The starting design is an 82-residue helical minibinder directed against a cupin domain-containing protein from Streptomyces, on which it rests with its first and third helices.

Target sequence: MTASADGPAARARRAAGPVRKFGRPLAEGVTLNDLVLPRAIGKDMPFTLNTAVVEAGAELPLHSHPQHEIWVVSTGRGVLVRGEETFPIGEGDVVLFESGIEHHLTNTGADELRLVSVYWGDTC

Starting binder sequence: GRRRREEREEIKEIIRPLIGIIDYLIDEQRAEGEDGEEEIEEDAEELEEIAERFERADDDDDAEEVLIILLKLLAKVIKRQS

The two are predicted to dock like this:
Amino acid sequence: MTASADGPAARARRAAGPVRKFGRPLAEGVTLNDLVLPRAIGKDMPFTLNTAVVEAGAELPLHSHPQHEIWVVSTGRGVLVRGEETFPIGEGDVVLFESGIEHHLTNTGADELRLVSVYWGDTC
Amino acid sequence: GRRRREEREEIKEIIRPLIGIIDYLIDEQRAEGEDGEEEIEEDAEELEEIAERFERADDDDDAEEVLIILLKLLAKVIKRQS
């Protein structure tokens, strides 16, 4: 057996299946992966699904948008500022953002923080 | 009231397609995963339970709870792919 079967990048591509299209930088140390869903499970989904990877020590900068958004932390931990609240989040946590609320995330762990983002709330 | 009704309707419209996405991801894992089949089948069973709960729930509080547990399952399924 060869070492080529176990690279993190190769494993991540296989695990993601056909839905992961490409990553793009969102900020220093933060990559957003757009998830393009296969036609077989429907077109014109009423939401957008992304994953984000935040490197150790990196920050997803303060921002807001009109869409409602939900994060699910799949790996890692960090400190979230949502509006005027500041609190820790970690693996398995679900966080809701109402339309327009500012939010900022810092990865306070030693490893990557990964999250799944679902957002919606524009015109149908 | 009125404010909760609109949010409840939006949440319900998200739940059904999200179930479909998770079902699709589990199927991909079945096709590719030669290890961890027991964990994959446990997730499939959990998804079925969540789907059945959704079909019975028509209350705003229940819909939000269904969405939350569904999203937690999604995170678990995605983590296995890493």
């Amino acid at each position: 057996m060869t070492a080529s079967a176990d690279g993190p990048a190769a494993r991540a591509r296989r695990a993601a299946g056909p839905v992961r299209k490409f990553g793009r930088p969102l900020a220093e140390g933060v990559t957003l992966n757009d998830l393009v869903l296969p036609r077989a499970i429907g077109k014109d989904m009423p939401f957008t699904l992304n994953t984000a990877v935040v490197e150790a020590g990196a920050e997803l900068p303060l921002h807001s948008h009109p869409q409602h958004e939900i994060w699910v932390v799949s790996t890692g931990r960090g400190v979230l500022v949502r509006g005027e609240e500041t609190f820790p989040i970690g693996e398995g946590d679900v966080v809701l953002f109402e339309s327009g609320i500012e939010h900022h995330l810092t990865n306070t762990g030693a490893d990557e923080l990964r999250l799944v983002s679902v957002y919606w709330g524009d015109t149908c | 009231g009125r404010r909760r009704r609109e949010e409840r309707e939006e949440i319900k419209e998200i739940i059904r397609p999200l179930i479909g996405i998770i079902d699709y991801l589990i199927d991909e894992q079945r096709a590719e995963g030669e290890d961890g089949e027991e964990e994959i089948e446990e997730d499939a069973e959990e998804l079925e339970e969540i789907a059945e709960r959704f079909e019975r729930a028509d209350d705003d509080d229940d819909a939000e709870e269904v969405l939350i547990i569904l999203l937690k399952l999604l995170a678990k399924v995605i983590k296995r792919q890493s």

Along binder helix 1, I14, P17 and I21 cover a hydrophobic patch formed by target L37, M45, P46, F47, L49 and W120, while binder Y24 and E28 meet the loop around target P18. Along helix 3, binder L67, L71, K72, L74, A75 and I78 lie against target strands bearing I70, V72, V94, V116 and V118, and binder K79 forms a salt bridge with target E91.

All structures, and all judgments of whether a change strengthens, weakens or preserves binding, are computed rather than measured. Each round modifies the best design so far.

## Round 1: E28W

After E28W, the predicted affinity for the target is much lower. Binder E28, in helix 1, lies against target P18, whereas the tryptophan variant has no reliably modelled binding position. Without one, the cause of the loss remains open.

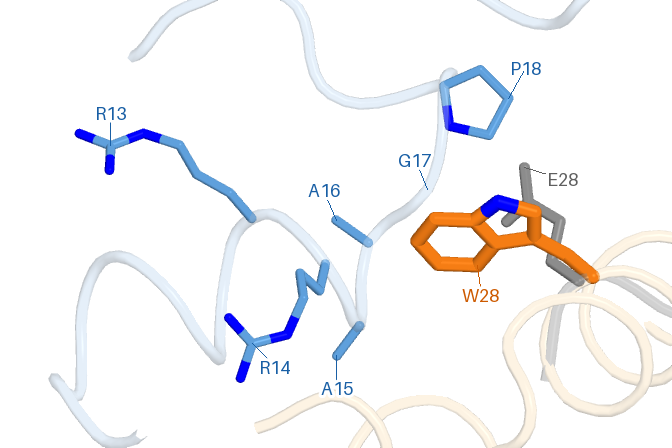
E28W overlaid on the earlier pose near target R13 to P18, with the old side chain in gray, the new one in orange and target residues in blue. Each close-up shows one of several predicted models, with close polar atoms joined by dashes; the discussion ignores those that don't recur across predictions.

## Round 2: Q81L

With Q81L in place, predicted binding is weaker than for the starting design. Binder Q81 sits in the terminal loop and has no lasting contact with the target. The leucine variant cannot be placed with certainty, so the contacts do not explain the decline.

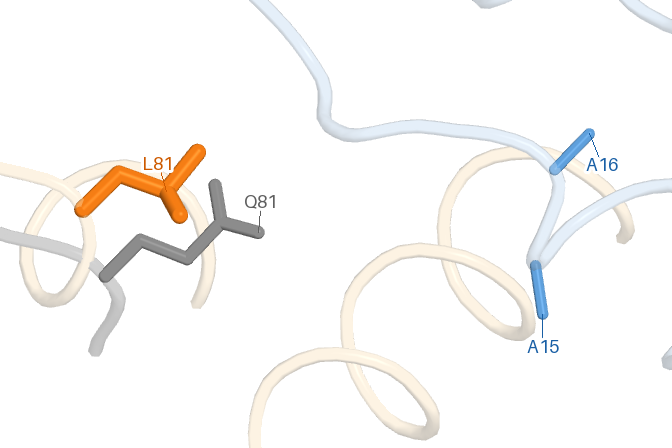
Q81L near target A15 and A16.

## Round 3: E10L

The E10L replacement greatly reduces computed affinity. Binder E10, in helix 1, only grazes target H68 and W120, and with leucine the complex becomes ill defined. This peripheral site may suit a long side chain with a polar tip better than a wholly hydrophobic one.

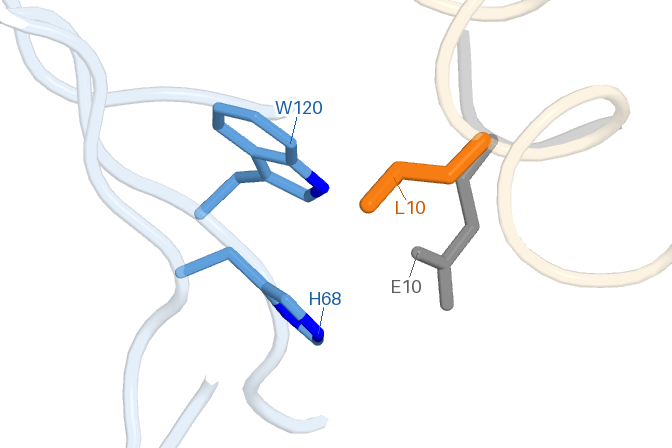
E10L overlaid on the earlier pose beside target H68 and W120.

## Round 4: E28V

After E28V, the modelled affinity is much lower. The glutamate that meets target P18 gives way to a short, β-branched residue, and no dependable arrangement emerges. Since both a large and a small nonpolar replacement fare badly, the starting design may rely on the polarity or helix-forming tendency of glutamate here.

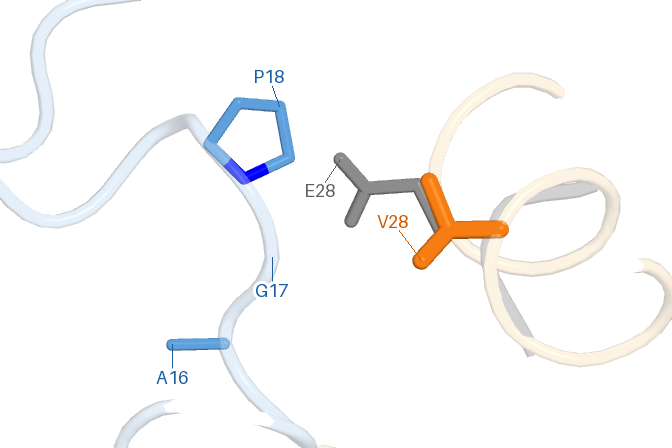
E28V overlaid on the earlier pose beside target A16, G17 and P18.

## Round 5: K72E

With K72E in place, binding is predicted to be weaker than for the starting design. Binder K72, in helix 3, leans on target V94, while the position of the variant is uncertain. Reversing the charge may be unfavorable near a surface that includes target E91, although no direct repulsion is established.

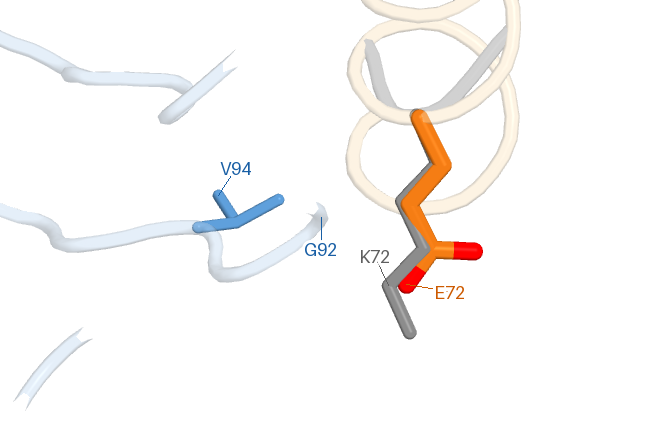
K72E overlaid on the earlier pose near target G92 and V94.

## Round 6: I14V

The I14V replacement sharply reduces predicted affinity. Binder I14, in helix 1, contacts the aromatic rings of target F47 and W120, and the valine variant finds no clear placement. Valine is one carbon smaller and probably fills this hydrophobic space less completely.

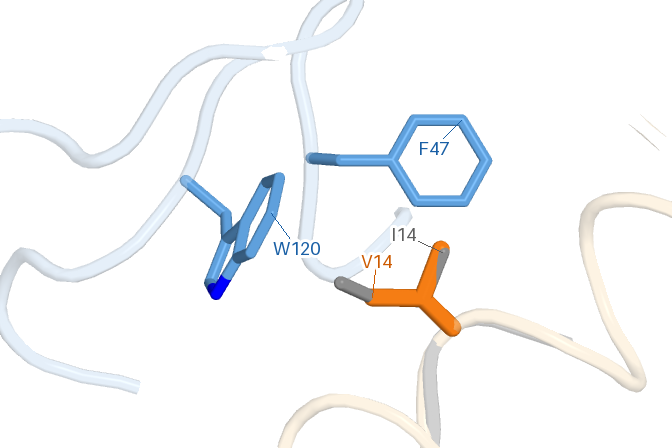
I14V overlaid on the earlier pose beside target F47 and W120.

## Round 7: L71F

After L71F, the computed affinity is much lower. Binder L71, in helix 3, fits against target I70 and V118, but the phenylalanine variant yields no trustworthy complex. Both residues are hydrophobic, which suggests that the size or rigidity of the ring is the difficulty.

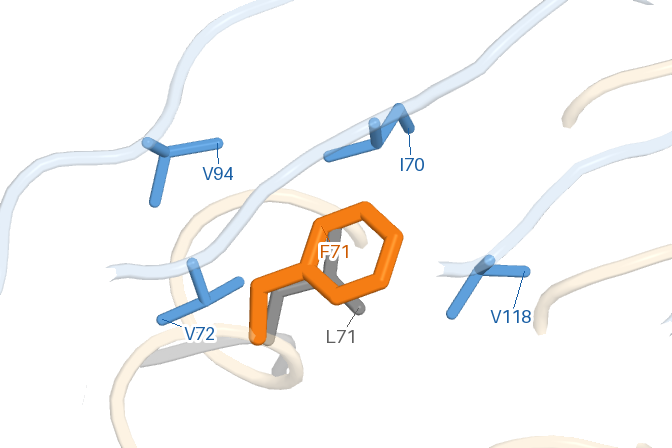
L71F overlaid on the earlier pose among target I70, V72, V94 and V118.

## Round 8: P17M

With P17M in place, modelled binding is far weaker than for the starting design. Binder P17 nestles against target M45, P46 and F47, and its replacement leaves the binding geometry unresolved. Proline is usually unwelcome within a helix, but its compact ring, or a bend it imposes, may match helix 1 to this target loop.

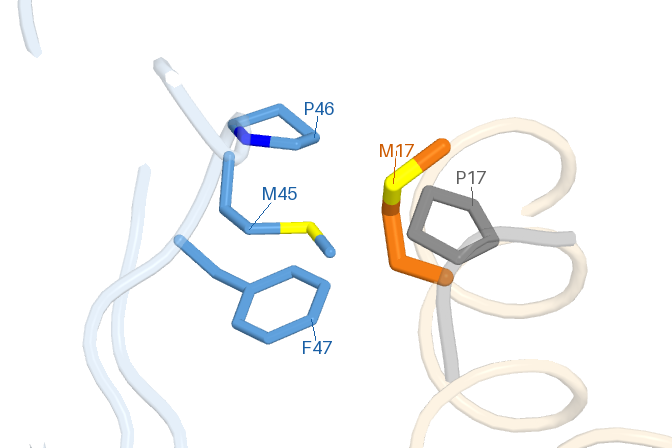
P17M overlaid on the earlier pose beside target M45, P46 and F47.

## Round 9: A75L

The A75L replacement is predicted to reduce affinity greatly. Binder A75 presents its methyl group to target V72, and the leucine variant has no convincing fit. Helix 3 probably approaches the strand too closely here to accommodate a bulky side chain.

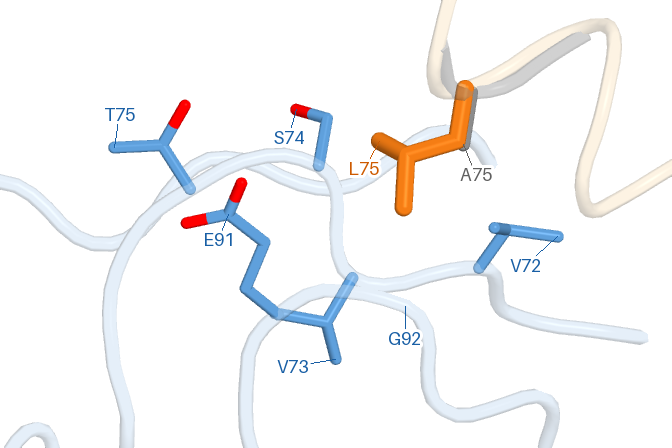
A75L overlaid on the earlier pose near target V72, S74 and E91.

## Round 10: Y24F/S82A

After Y24F/S82A, the expected affinity is much lower. Binder Y24, in helix 1, contacts target P18, V19, P38 and I41, whereas the terminal S82 has no regular partner. The variant cannot be positioned reliably. Loss of the tyrosine hydroxyl is a plausible cause, but the two replacements are not tested separately.

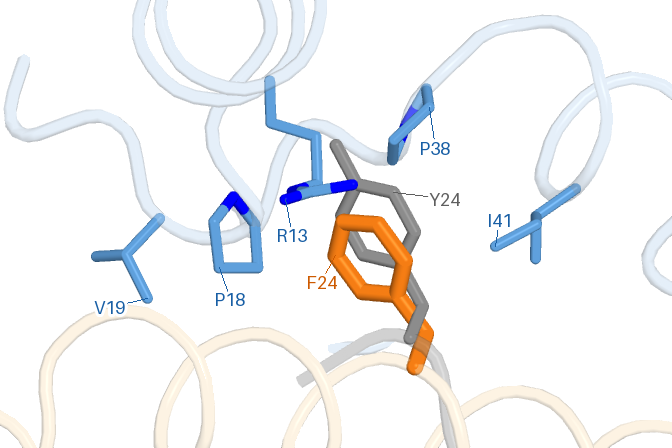
Y24F among target R13, P18, V19, P38 and I41.

## Round 11: E10R

With E10R in place, predicted binding is about the same as for the starting design, which remains the best so far. Where glutamate brushes target H68 and W120, arginine rests against W120. Tolerance of either charge, set beside the result for leucine, suggests that length and polarity matter more here than the sign of the charge.

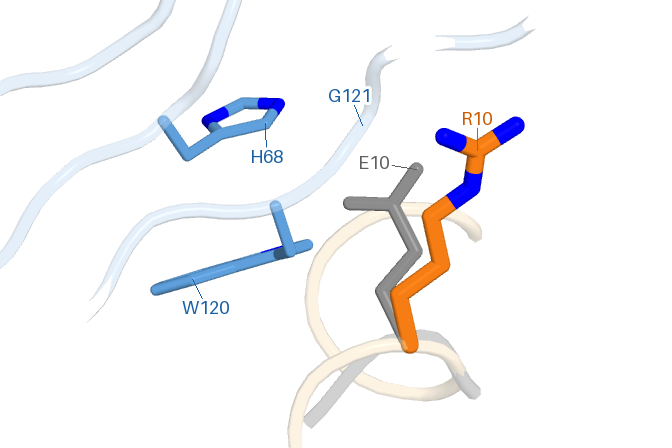
E10R near target H68, W120 and G121.

## Round 12: I14L

The I14L replacement enhances predicted affinity and is carried forward. Leucine meets the same target residues as isoleucine, F47 and W120, so the gain involves no new partner. Together with the valine result, this suggests that the site needs the full hydrophobic volume, and that branching farther from the backbone suits the rings or the helix better.

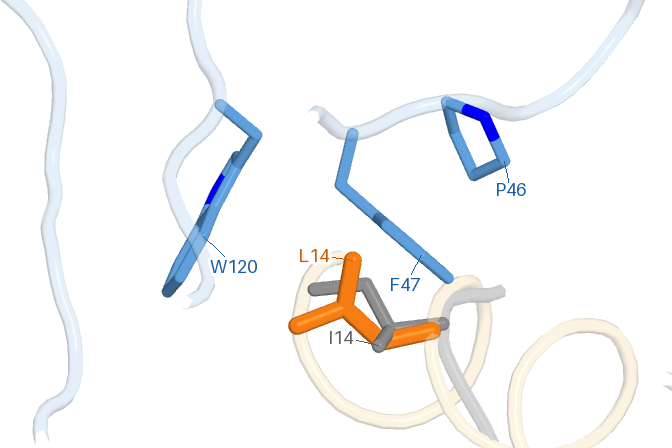
I14L beside target F47 and W120, with the earlier binder overlaid on the new pose.

## Round 13: E13I/L74Y

After E13I/L74Y, the computed affinity is much lower than for the I14L design. In binder helix 1, I13 sits against target P46, which glutamate only skims. In helix 3, Y74 engages target L35, L49 and V116, where leucine lightly touches the last two.

Elsewhere, binder L14 gains contact with target P46 and binder L71 with target V118, but binder I78 and K79 lose their packing against target V116 and T75, respectively. The bulky tyrosine may displace the end of helix 3, although neither replacement can be blamed alone.

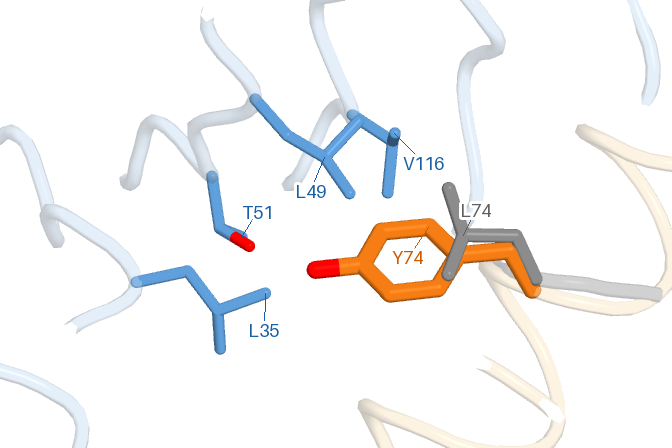
L74Y among target L35, L49, T51 and V116.

## Round 14: R30W/E41D

With R30W/E41D in place, modelled binding is about the same as for the best design so far, and the pair is not kept. Neither binder position 30, in helix 1, nor position 41, in helix 2, has a persistent target contact before or after, which probably explains the indifference.

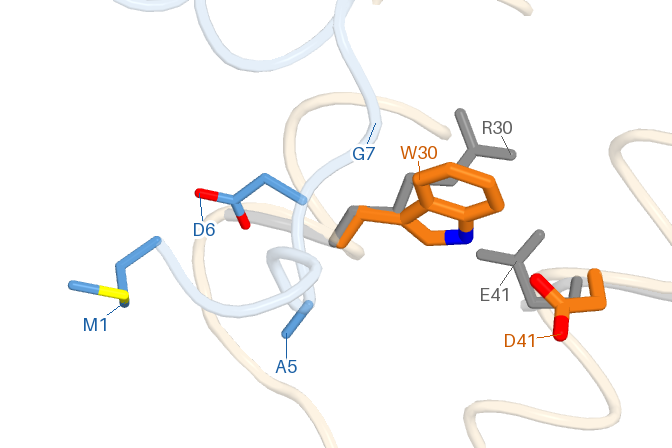
R30W/E41D with target M1, A5, D6 and G7.

## Round 15: K79A/S82P

The K79A/S82P pair enhances computed affinity and joins I14L in the best design so far. Binder K79 contacts target T75 and forms the salt bridge with target E91, and alanine retains neither interaction. At the binder's terminus, P82 just reaches target K21, where serine has no stable contact.

These contacts do not readily explain the gain. Alanine may favor the helix, or proline may restrain the terminus, but their contributions cannot be separated.

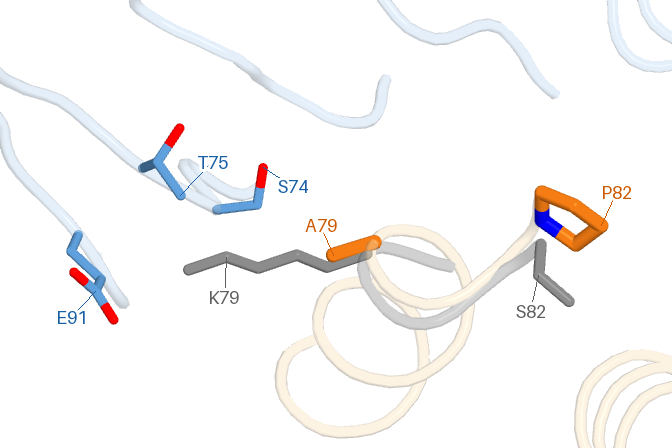
K79A/S82P with target S74, T75 and E91.

## Round 16: E28W/I68L

After E28W/I68L, the predicted affinity is about the same, and neither replacement is retained. Binder E28 contacts target P18 and hydrogen-bonds to the backbone of target V19. Tryptophan gives up that bond and spreads over target R14, G17 and P18. In helix 3, binder L68 meets target V94 more fully than isoleucine does, and binder I11 gains contact with target W120.

The contrast with round 1 indicates that the effect of E28W depends on context. Either I68L or the replacements already adopted may offset its cost.

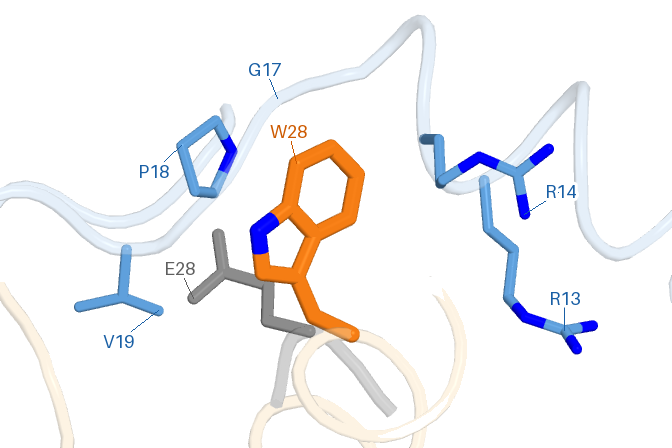
E28W near target R13, R14, G17, P18 and V19.

## Round 17: E7L

With E7L in place, predicted binding is stronger than for the best design so far, and the replacement is kept. Binder E7, in helix 1, lies against target H68 but close to the like charge of target E98. Leucine contacts target H68, E98 and W120. Binder I11 also gains contact with target W120, while binder K72 leaves target V94. The improvement probably reflects both relief of charge repulsion and fuller hydrophobic coverage of the tryptophan.

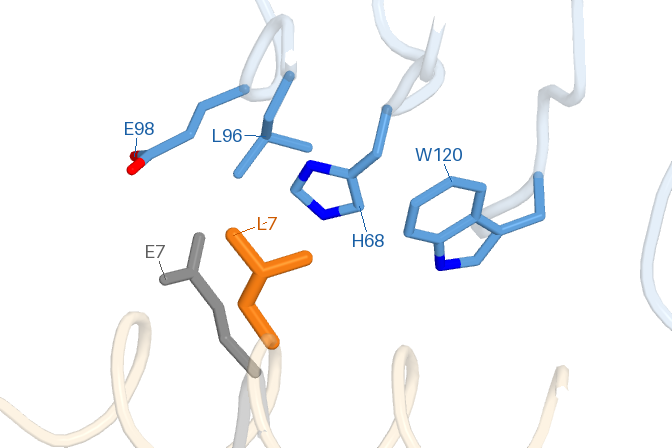
E7L among target H68, L96, E98 and W120.

## Round 18: Y24Q/I78A

The Y24Q/I78A pair reduces modelled affinity and is set aside. Binder Y24 hydrogen-bonds to the backbone of target R13 and G17 and lies against target R13, V19, P38 and I41. Glutamine contacts target G17, P18 and V19 without those bonds. Binder I78 rests on target V116, whereas alanine scarcely reaches target T51 and V116. Both replacements remove hydrophobic surface, and either could account for the decline.

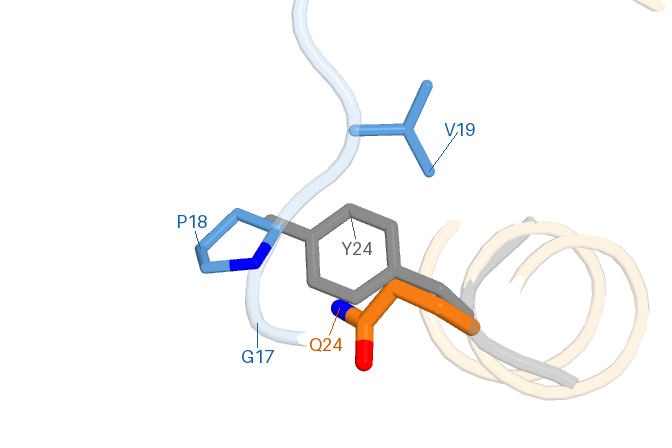
Y24Q near target G17, P18 and V19, with the earlier binder overlaid on the new pose.

## The resulting design

The best design overall is E7L/I14L/K79A/S82P, obtained in round 17. It is predicted to bind much more strongly than the starting design, and its interface is modelled with confidence.

Final binder sequence: GRRRRELREEIKELIRPLIGIIDYLIDEQRAEGEDGEEEIEEDAEELEEIAERFERADDDDDAEEVLIILLKLLAKVIARQP

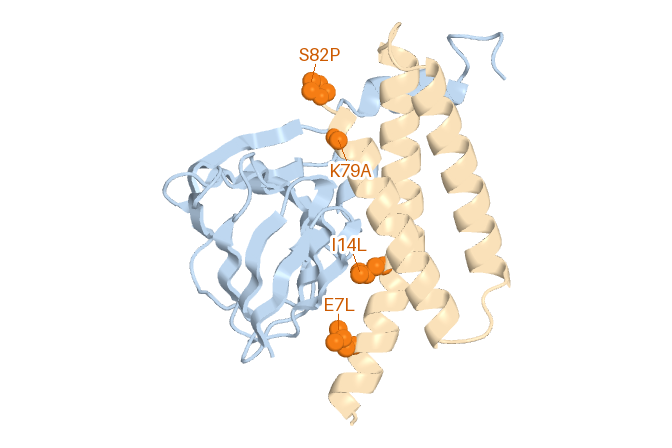
The whole final complex, with the target in pale blue, the binder in pale orange and side chains that differ from the start as orange spheres.

The predictions favor a hydrophobic face on binder helix 1 that covers target W120, F47 and their neighbors, with leucine at positions 7 and 14, isoleucine at 11 and 21, proline at 17 and leucine at 18. Polar interactions frame this face. Binder R4 and D27 form salt bridges with target E98 and R13, binder E10 hydrogen-bonds to target W120, and binder Y24 and E28 bond to the target backbone between R13 and V19.

On helix 3, the predictions favor aliphatic residues against the target strands, namely binder I68, L71, L74 and I78, with a small alanine at 75. Alanine at 79 and proline at 82 are favored as a pair, even at the expense of a salt bridge.

They argue against an acidic residue at binder position 7 or 72, leucine at 10 or 81, a smaller side chain at 14, methionine at 17, and added bulk at 71 or 75. Replacing Y24 or enlarging L74 also appears unfavorable, although that evidence comes only from paired replacements, and glutamate remains the safer choice at 28. Overall, the models favor hydrophobic side chains of closely matched size and shape, bordered by polar ones.